# A nanobody against the MazF toxin

The target was the transcriptional modulator of MazE/toxin, MazF, from Desulfurellales.

Target sequence: MTRYSFGDIVIIGFPFTNMNNAVMRPAMVLVDIGDEDVIVCKITSQKRDVDTDLYINNWRDKGLLRQSYVRLSKIATLNRKDIKKKMDRLNEEDIEKAKDILRKLLEL

Starting nanobody, numbered sequentially along the chain: DVQLVESGGGLVQPGGSLRLSCAASESPSSDGFSAWYRQGPGEQRELVAVIESDGTTNYADSVKGRFTISRDNAKNMVYLLMSNLRPEDTAVYYCNRDLFDPWGQGTQVTVSS

Predicted starting complex, target first:
Amino acid sequence: MTRYSFGDIVIIGFPFTNMNNAVMRPAMVLVDIGDEDVIVCKITSQKRDVDTDLYINNWRDKGLLRQSYVRLSKIATLNRKDIKKKMDRLNEEDIEKAKDILRKLLEL
Amino acid sequence: DVQLVESGGGLVQPGGSLRLSCAASESPSSDGFSAWYRQGPGEQRELVAVIESDGTTNYADSVKGRFTISRDNAKNMVYLLMSNLRPEDTAVYYCNRDLFDPWGQGTQVTVSS
């Protein structure tokens, strides 16, 4: 059964022995393919003046430590095992904005 | 986009040392890390060493005590000092910074008598 949804904020980690806290990064789920693969977008605190970044409203309540952005132009496919937990989910307004940016980026 | 160029590989005898370098075209983000991976013949790419933005380092068990990751943020350089090399360390070594950057071509390390 599919576990993640578009707009979920997850923590990804690298498969290091005893290293769960050493290399952990937030990301936003684009799609759970339903196999072992999950497609995600980068979340970063580095501000860029670009149309393909989405500011995350209420980032503090969502467990992020600084003002953060979804960089929708930076996409990766991860193995499900690399997702360590779900932190939260974008609010509905931000989800709709993310979808609009992706439609433009993908020329749909 | 960031370009990553690995260098410093070569042929070395068992027990020898090499220093790998990774040049990046941009400074890392404040929440980024730097890491070295390696891929042996017919194997999947595996994580070898990581250095976090705060300087904390971690290593794969197979290289602990022999490899040291370090960086020079002013030069946008990341290094891997490899000591006491073994034939099983033979691989192409790659650097990467946050999984979202393109991989470089890597640098070949060959350890043989």
């Amino acid at each position: 059964m599919t576990r993640y949804s578009f707009g979920d904020i997850v923590i990804i980690g690298f498969p290091f022995t005893n290293m769960n806290n050493a290399v952990m990064r937030p990301a936003m789920v684009l799609v759970d393919i339903g196999d072992e693969d999950v497609i995600v977008c980068k979340i970063t605190s580095q501000k860029r003046d670009v149309d393909t970044d989405l500011y995350i409203n209420n980032w503090r309540d969502k467990g992020l430590l600084r003002q953060s952005y979804v960089r929708l132009s930076k996409i990766a496919t991860l193995n499900r095992k690399d997702i360590k937990k779900k932190m939260d989910r974008l609010n509905e307004e931000d989800i709709e904005k993310a979808k609009d940016i992706l439609r433009k980026l993908l020329e749909l | 986009d960031v370009q990553l160029v690995e260098s410093g590989g070569g042929l070395v005898q068992p027990g020898g040392s090499l220093r790998l370098s990774c040049a990046a075209s941009e400074s890392p983000s404040s929440d980024g890390f730097s890491a070295w991976y390696r891929q042996g013949p017919g194997e999947q790419r595996e994580l070898v060493a990581v250095i976090e933005s705060d300087g904390t380092t971690n290593y794969a068990d197979s290289v602990k005590g022999r490899f040291t990751i370090s960086r020079d943020n002013a030069k946008n350089m990341v290094y891997l000092l490899m000591s006491n090399l073994r034939p099983e360390d033979t691989a192409v070594y790659y650097c990467n910074r946050d999984l979202f950057d393109p991989w470089g071509q890597g640098t070949q390390v060959t350890v043989s008598s």

All structures and binding changes here came from a computational model of the interface, and none was measured.

## CDR1 and CDR3

Asp31Arg, in CDR1, yielded a binder predicted to grip the target less firmly than the starting design. Neither version could be docked reliably, so no contact explained the difference. Asp31 stayed.

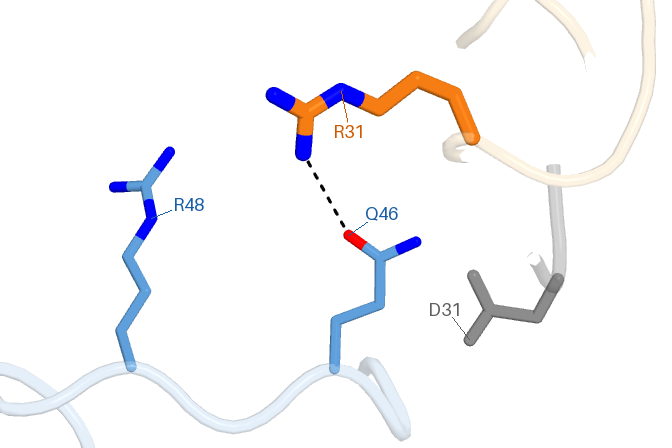
Asp31Arg near target Gln46 and Arg48, with the old binder laid onto the new pose, the old side chain gray, the new one orange and target residues blue. Dashes in these pictures mark polar contacts in a single prediction; the discussion ignores those that don't recur across predictions.

Owing to Phe100Tyr, in CDR3, the modelled complex strengthened. A credible pose now appeared, with the tyrosine lying against target Val40, Cys41, Lys42, Lys74, Ile75 and Ala76. That patch mixes hydrophobic groups with lysine charges, which plausibly suited a ring with a polar tip. This became the working design.

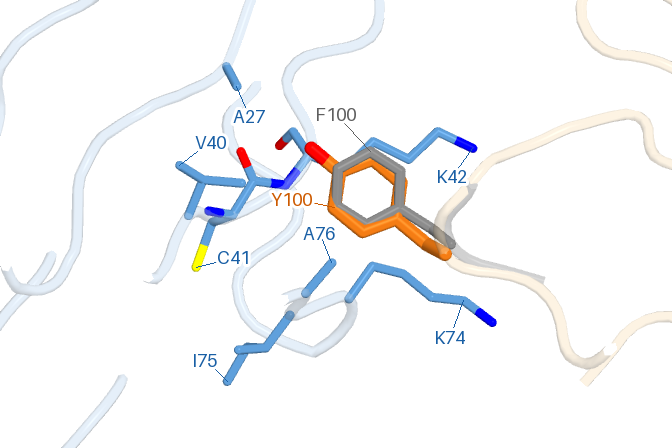
Phe100Tyr among target Val40, Cys41, Lys42, Lys74, Ile75 and Ala76.

In the Asp31Gly variant, predicted binding was weaker than in the working design. The aspartate had hydrogen-bonded to both the side chain and backbone of target Ser45, while its own backbone bonded to target Arg25. Glycine removed the carboxylate and probably loosened the loop. The pose became uncertain, and the change was dropped.

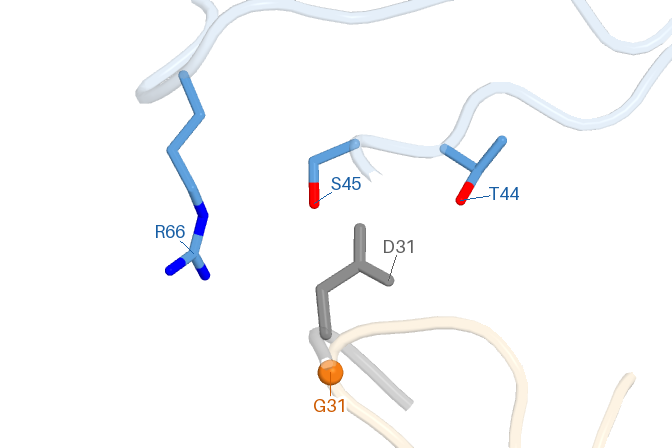
Asp31Gly beside target Thr44 and Ser45.

Gly32Pro, Asp98Asn and Tyr100Glu together gave a binder expected to hold the target far less firmly, and were discarded. Gly32 had only brushed target Arg25, but Asp98 had formed a salt bridge with target Lys42, and Tyr100 had covered the neighboring patch. No reliable pose remained. The stiffer backbone, neutralized charge and missing ring could each have contributed.

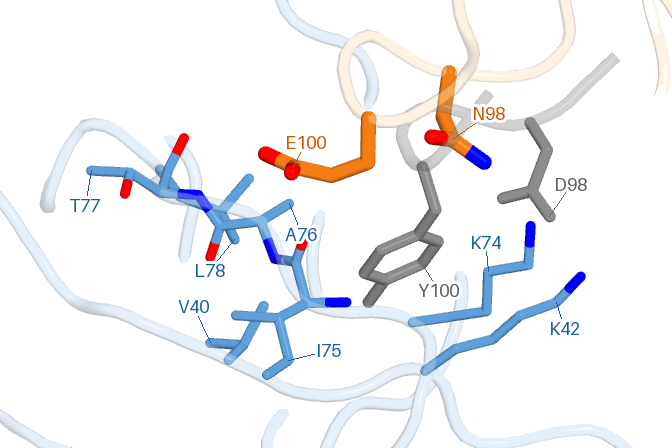
Tyr100Glu and Asp98Asn near target Lys42, Lys74 and Ala76, with the variant laid onto the earlier design's pose.

## CDR2 and the neighboring loops

With Glu52Tyr, in CDR2, the computed complex weakened. The glutamate had rested against target Val23, whereas the tyrosine variant could not be placed with certainty. A bulky ring may have fitted poorly where a flexible acid had sat, and Glu52 was retained.

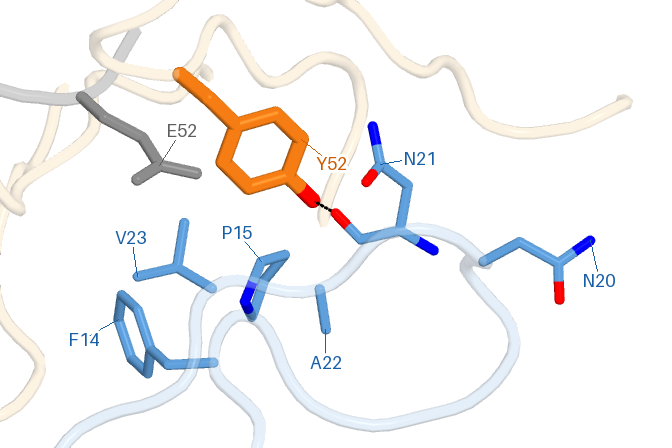
Glu52Tyr near target Phe14, Ala22 and Val23.

In the variant combining Ser29Asp, Asp98Glu and Asp101Glu, predicted binding was stronger. Ser29 had only grazed target Gln46. Asp29 lay against that residue, hydrogen-bonded to target Thr44 and formed salt bridges with target Lys42, Arg48 and Arg71, a basic cluster well suited to a carboxylate. Binder position 98 traded its bridge to Lys42 for contact with target Phe14, while Glu101 preserved a bridge to target Lys74. Nearby, the backbone of binder Ser30 gained a hydrogen bond to Gln46. This trial could not apportion the credit, and all three changes were carried forward.

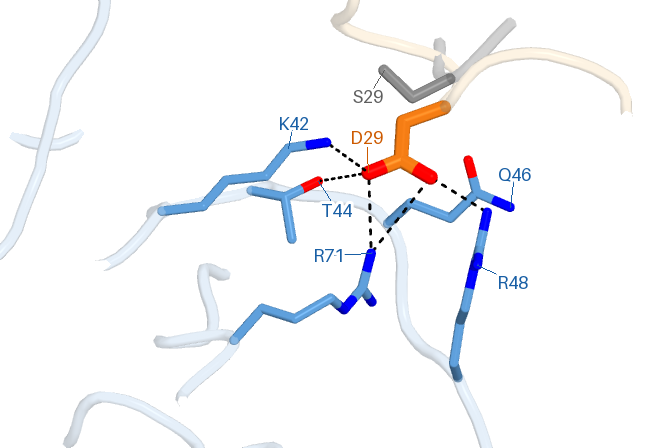
Ser29Asp among target Lys42, Thr44, Gln46, Arg48 and Arg71.

Tyr59Asn, in CDR2, yielded a binder predicted to grip about as firmly as the working design. The tyrosine had made no consistent contact and the asparagine merely skimmed target Phe16, so little was exchanged. The working design kept Tyr59.

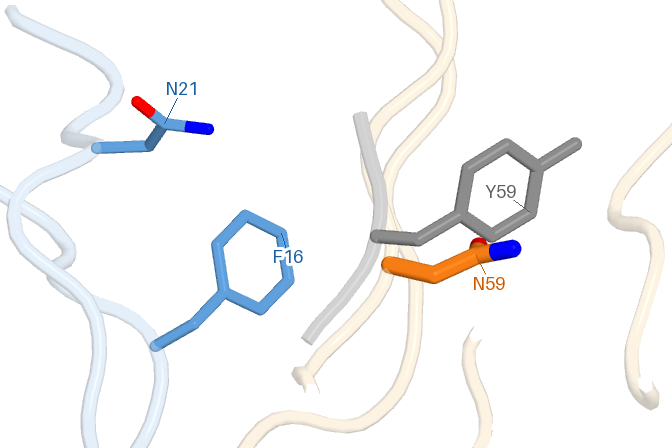
Tyr59Asn near target Phe16 and Asn21.

## Around CDR1

Owing to the reversion Asp29Ser, the modelled complex weakened sharply. A small neutral hydroxyl could not replace the salt bridges to target Lys42, Arg48 and Arg71, and the pose was no longer dependable. Since both glutamates in CDR3 were still present, this isolated Asp29 as a major support of the working design, which kept it.

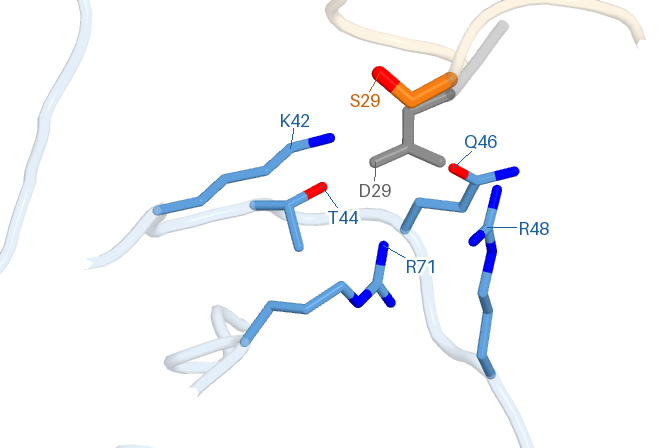
Asp29Ser beside target Lys42, Thr44, Gln46, Arg48 and Arg71.

In the variant with Asp29Ser, Leu99Phe and Tyr100Phe, predicted binding was weaker, and the set was rejected. Beyond removing the CDR1 charge, it altered the leucine that had touched target Phe14 and stripped the hydroxyl from the ring at position 100. The drop was smaller than with Asp29Ser alone, but without a trustworthy pose the contacts could not say why.

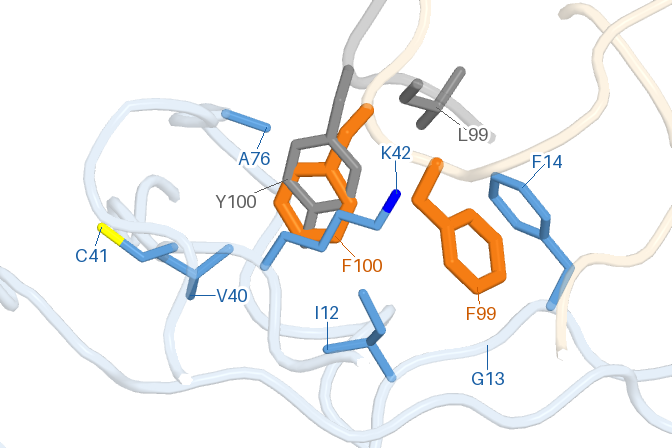
Tyr100Phe and Leu99Phe near target Ile12, Phe14, Val40, Lys42 and Ala76.

Ser34Asp, in CDR1, gave a binder expected to hold the target more firmly, and it joined the working design. Neither residue made a steady contact with the target, so the contacts did not explain the gain. An effect on loop shape or a longer-range attraction to the basic surface was possible.

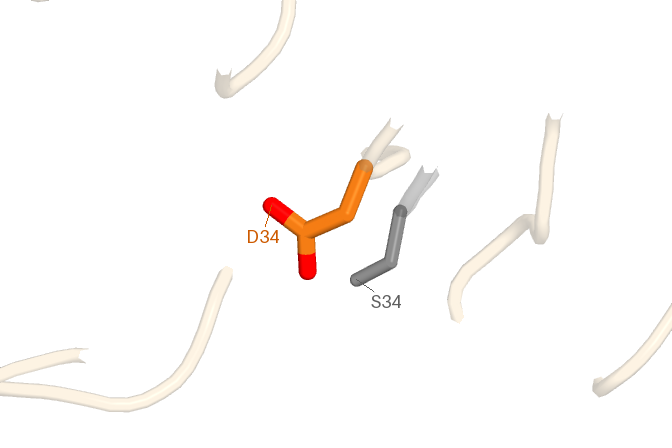
Ser34Asp, with no target residue close enough to be drawn.

## CDR2 and the flanking contacts

With Val50Trp, in CDR2, the computed complex weakened. Valine had nestled against target Phe16 and Val23, but tryptophan kept only Val23. Binder Leu47 also lost target Phe14, and binder Asn58 lost Phe16, although binder Glu98 and Leu99 picked up target Phe14 and Leu78, respectively. The large indole seemed to displace its neighbors, and Val50 stayed.

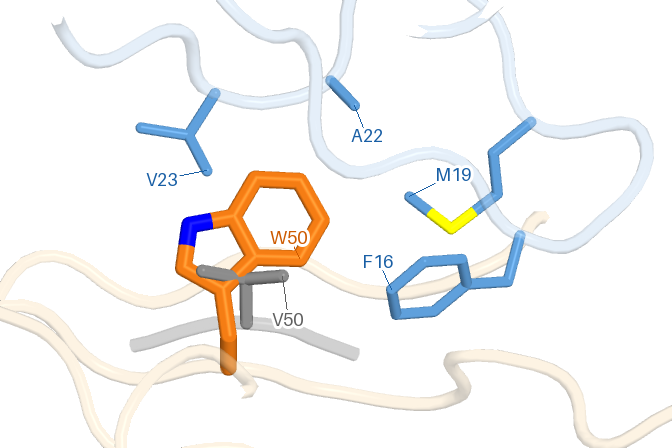
Val50Trp near target Phe16, Met19, Ala22 and Val23.

In the variant carrying Pro28Ser, Asp29Ser and Tyr100Thr, predicted binding was far weaker, and none of the three was kept. Pro28 had made only glancing contact with target Arg48, whereas Asp29 had engaged the basic cluster and Tyr100 had spanned a patch that threonine is probably too short to cover. No convincing pose emerged. Asp29Ser had been very costly alone, so the other changes could not be judged separately.

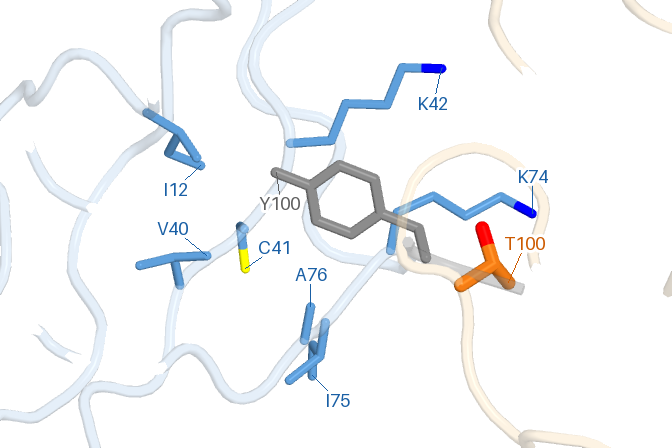
Tyr100Thr near target Val40, Cys41, Lys42, Lys74, Ile75 and Ala76.

Tyr59Asn, now tried with Asp34 in place, yielded a binder predicted to grip more firmly, and it was adopted. The tyrosine had lightly touched target Phe16 and Met19, and the asparagine brushed only Phe16. Around it, binder Asp61 gained a hydrogen bond to target Asn18, Val50 shifted from target Val23 to Ala22, and Glu52 came against Val23. The smaller side chain may have let this edge settle, though its earlier neutral result suggested that any benefit depended on context.

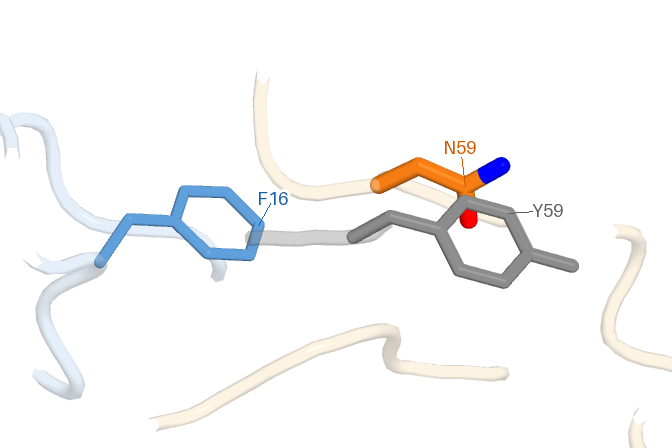
Tyr59Asn beside target Phe16.

## The aromatic site under CDR3

Owing to Tyr100Phe, the modelled complex weakened greatly, and the tyrosine was retained. Phenylalanine met the same target residues and added Val40, while binder Leu99 lost its contact with target Ala76. Such modest shifts hardly explained the size of the loss. The hydroxyl evidently mattered, as the earlier Phe100Tyr result had suggested, although no hydrogen-bond partner was identified.

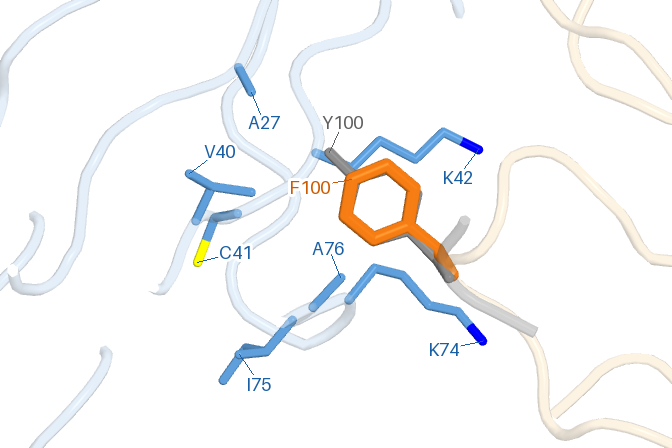
Tyr100Phe among target Val40, Cys41, Lys42, Lys74, Ile75 and Ala76.

In the variant with Glu52Asp, Leu99Phe and Tyr100Trp, predicted binding was far weaker, and the changes were dropped. The larger rings touched more of the target, with Phe99 adding Ile12 and Leu78, and Trp100 adding Val40. However, the shorter Asp52 lost both target Val23 and a salt bridge to target Arg25. Binder Glu98 switched its bridge from target Lys42 to Arg25, and binder Asp61 lost its bond to target Asn18. Extra hydrophobic contact apparently did not repay the disturbed polar pairing, though no single change could be blamed.

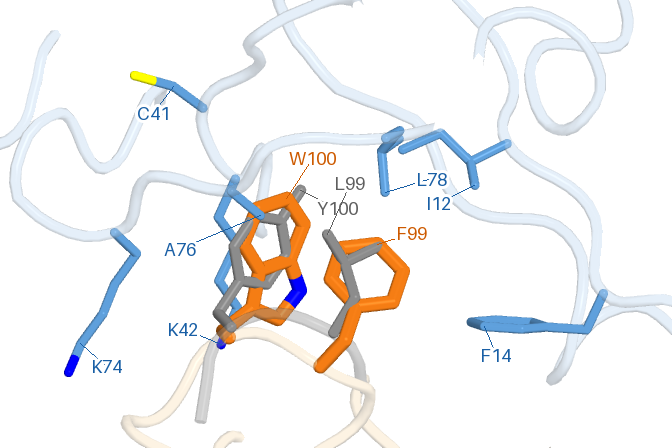
Tyr100Trp and Leu99Phe near target Ile12, Phe14, Lys42, Lys74, Ala76 and Leu78.

Asp31Gly, Phe33Ile and Tyr100Lys together gave a binder expected to hold the target far less firmly, and were rejected. Asp31 had hydrogen-bonded to target Thr44, Ser45 and Arg25, and Phe33 had lain across target Phe14, Val23 and Arg25. The variant gave up that carboxylate and two rings, and put a positive charge where Tyr100 had met target Lys42 and Lys74. Any of these might have cost it a reliable pose.

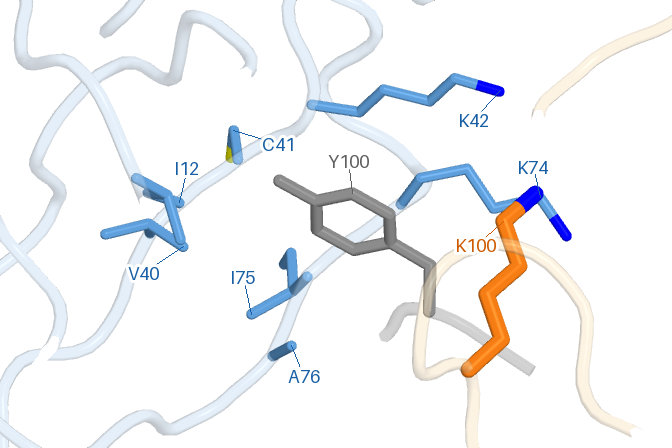
Tyr100Lys near target Lys42, Lys74 and Ala76, with the variant laid onto the earlier design's pose.

## The interface as a whole

The best design carried Ser29Asp, Ser34Asp, Tyr59Asn, Asp98Glu, Phe100Tyr and Asp101Glu. It was predicted to bind far more strongly than the starting nanobody, and its interface was modelled with confidence.

Final sequence: DVQLVESGGGLVQPGGSLRLSCAASESPDSDGFDAWYRQGPGEQRELVAVIESDGTTNNADSVKGRFTISRDNAKNMVYLLMSNLRPEDTAVYYCNRELYEPWGQGTQVTVSS

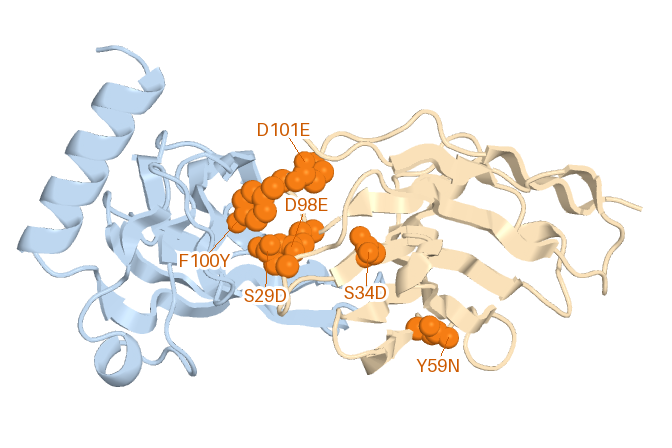
The whole final complex, with the target pale blue, the binder pale orange and the side chains that differ from the start as orange spheres.

The predictions favored acidic side chains facing this target's basic surface, set around a few well-fitted hydrophobic ones. The clearest preferences were for binder Asp29 among target Lys42, Arg48 and Arg71, and for binder Tyr100 on the patch around target Cys41, Ile75 and Ala76. Binder Asp31 supplied hydrogen bonds to target Thr44 and Ser45, while Glu52, Glu98 and Glu101 paired with target Arg25, Lys42 and Lys74, respectively. Binder Phe33, Leu47 and Leu99 covered target Phe14, and a compact Val50 sat against target Ala22. Asp34 and Asn59 in the binder were favored too, though their roles seemed indirect.

The predictions argued against removing the acids at binder positions 29 and 31, putting bulky rings at 50 or 52, or replacing Tyr100, even with phenylalanine.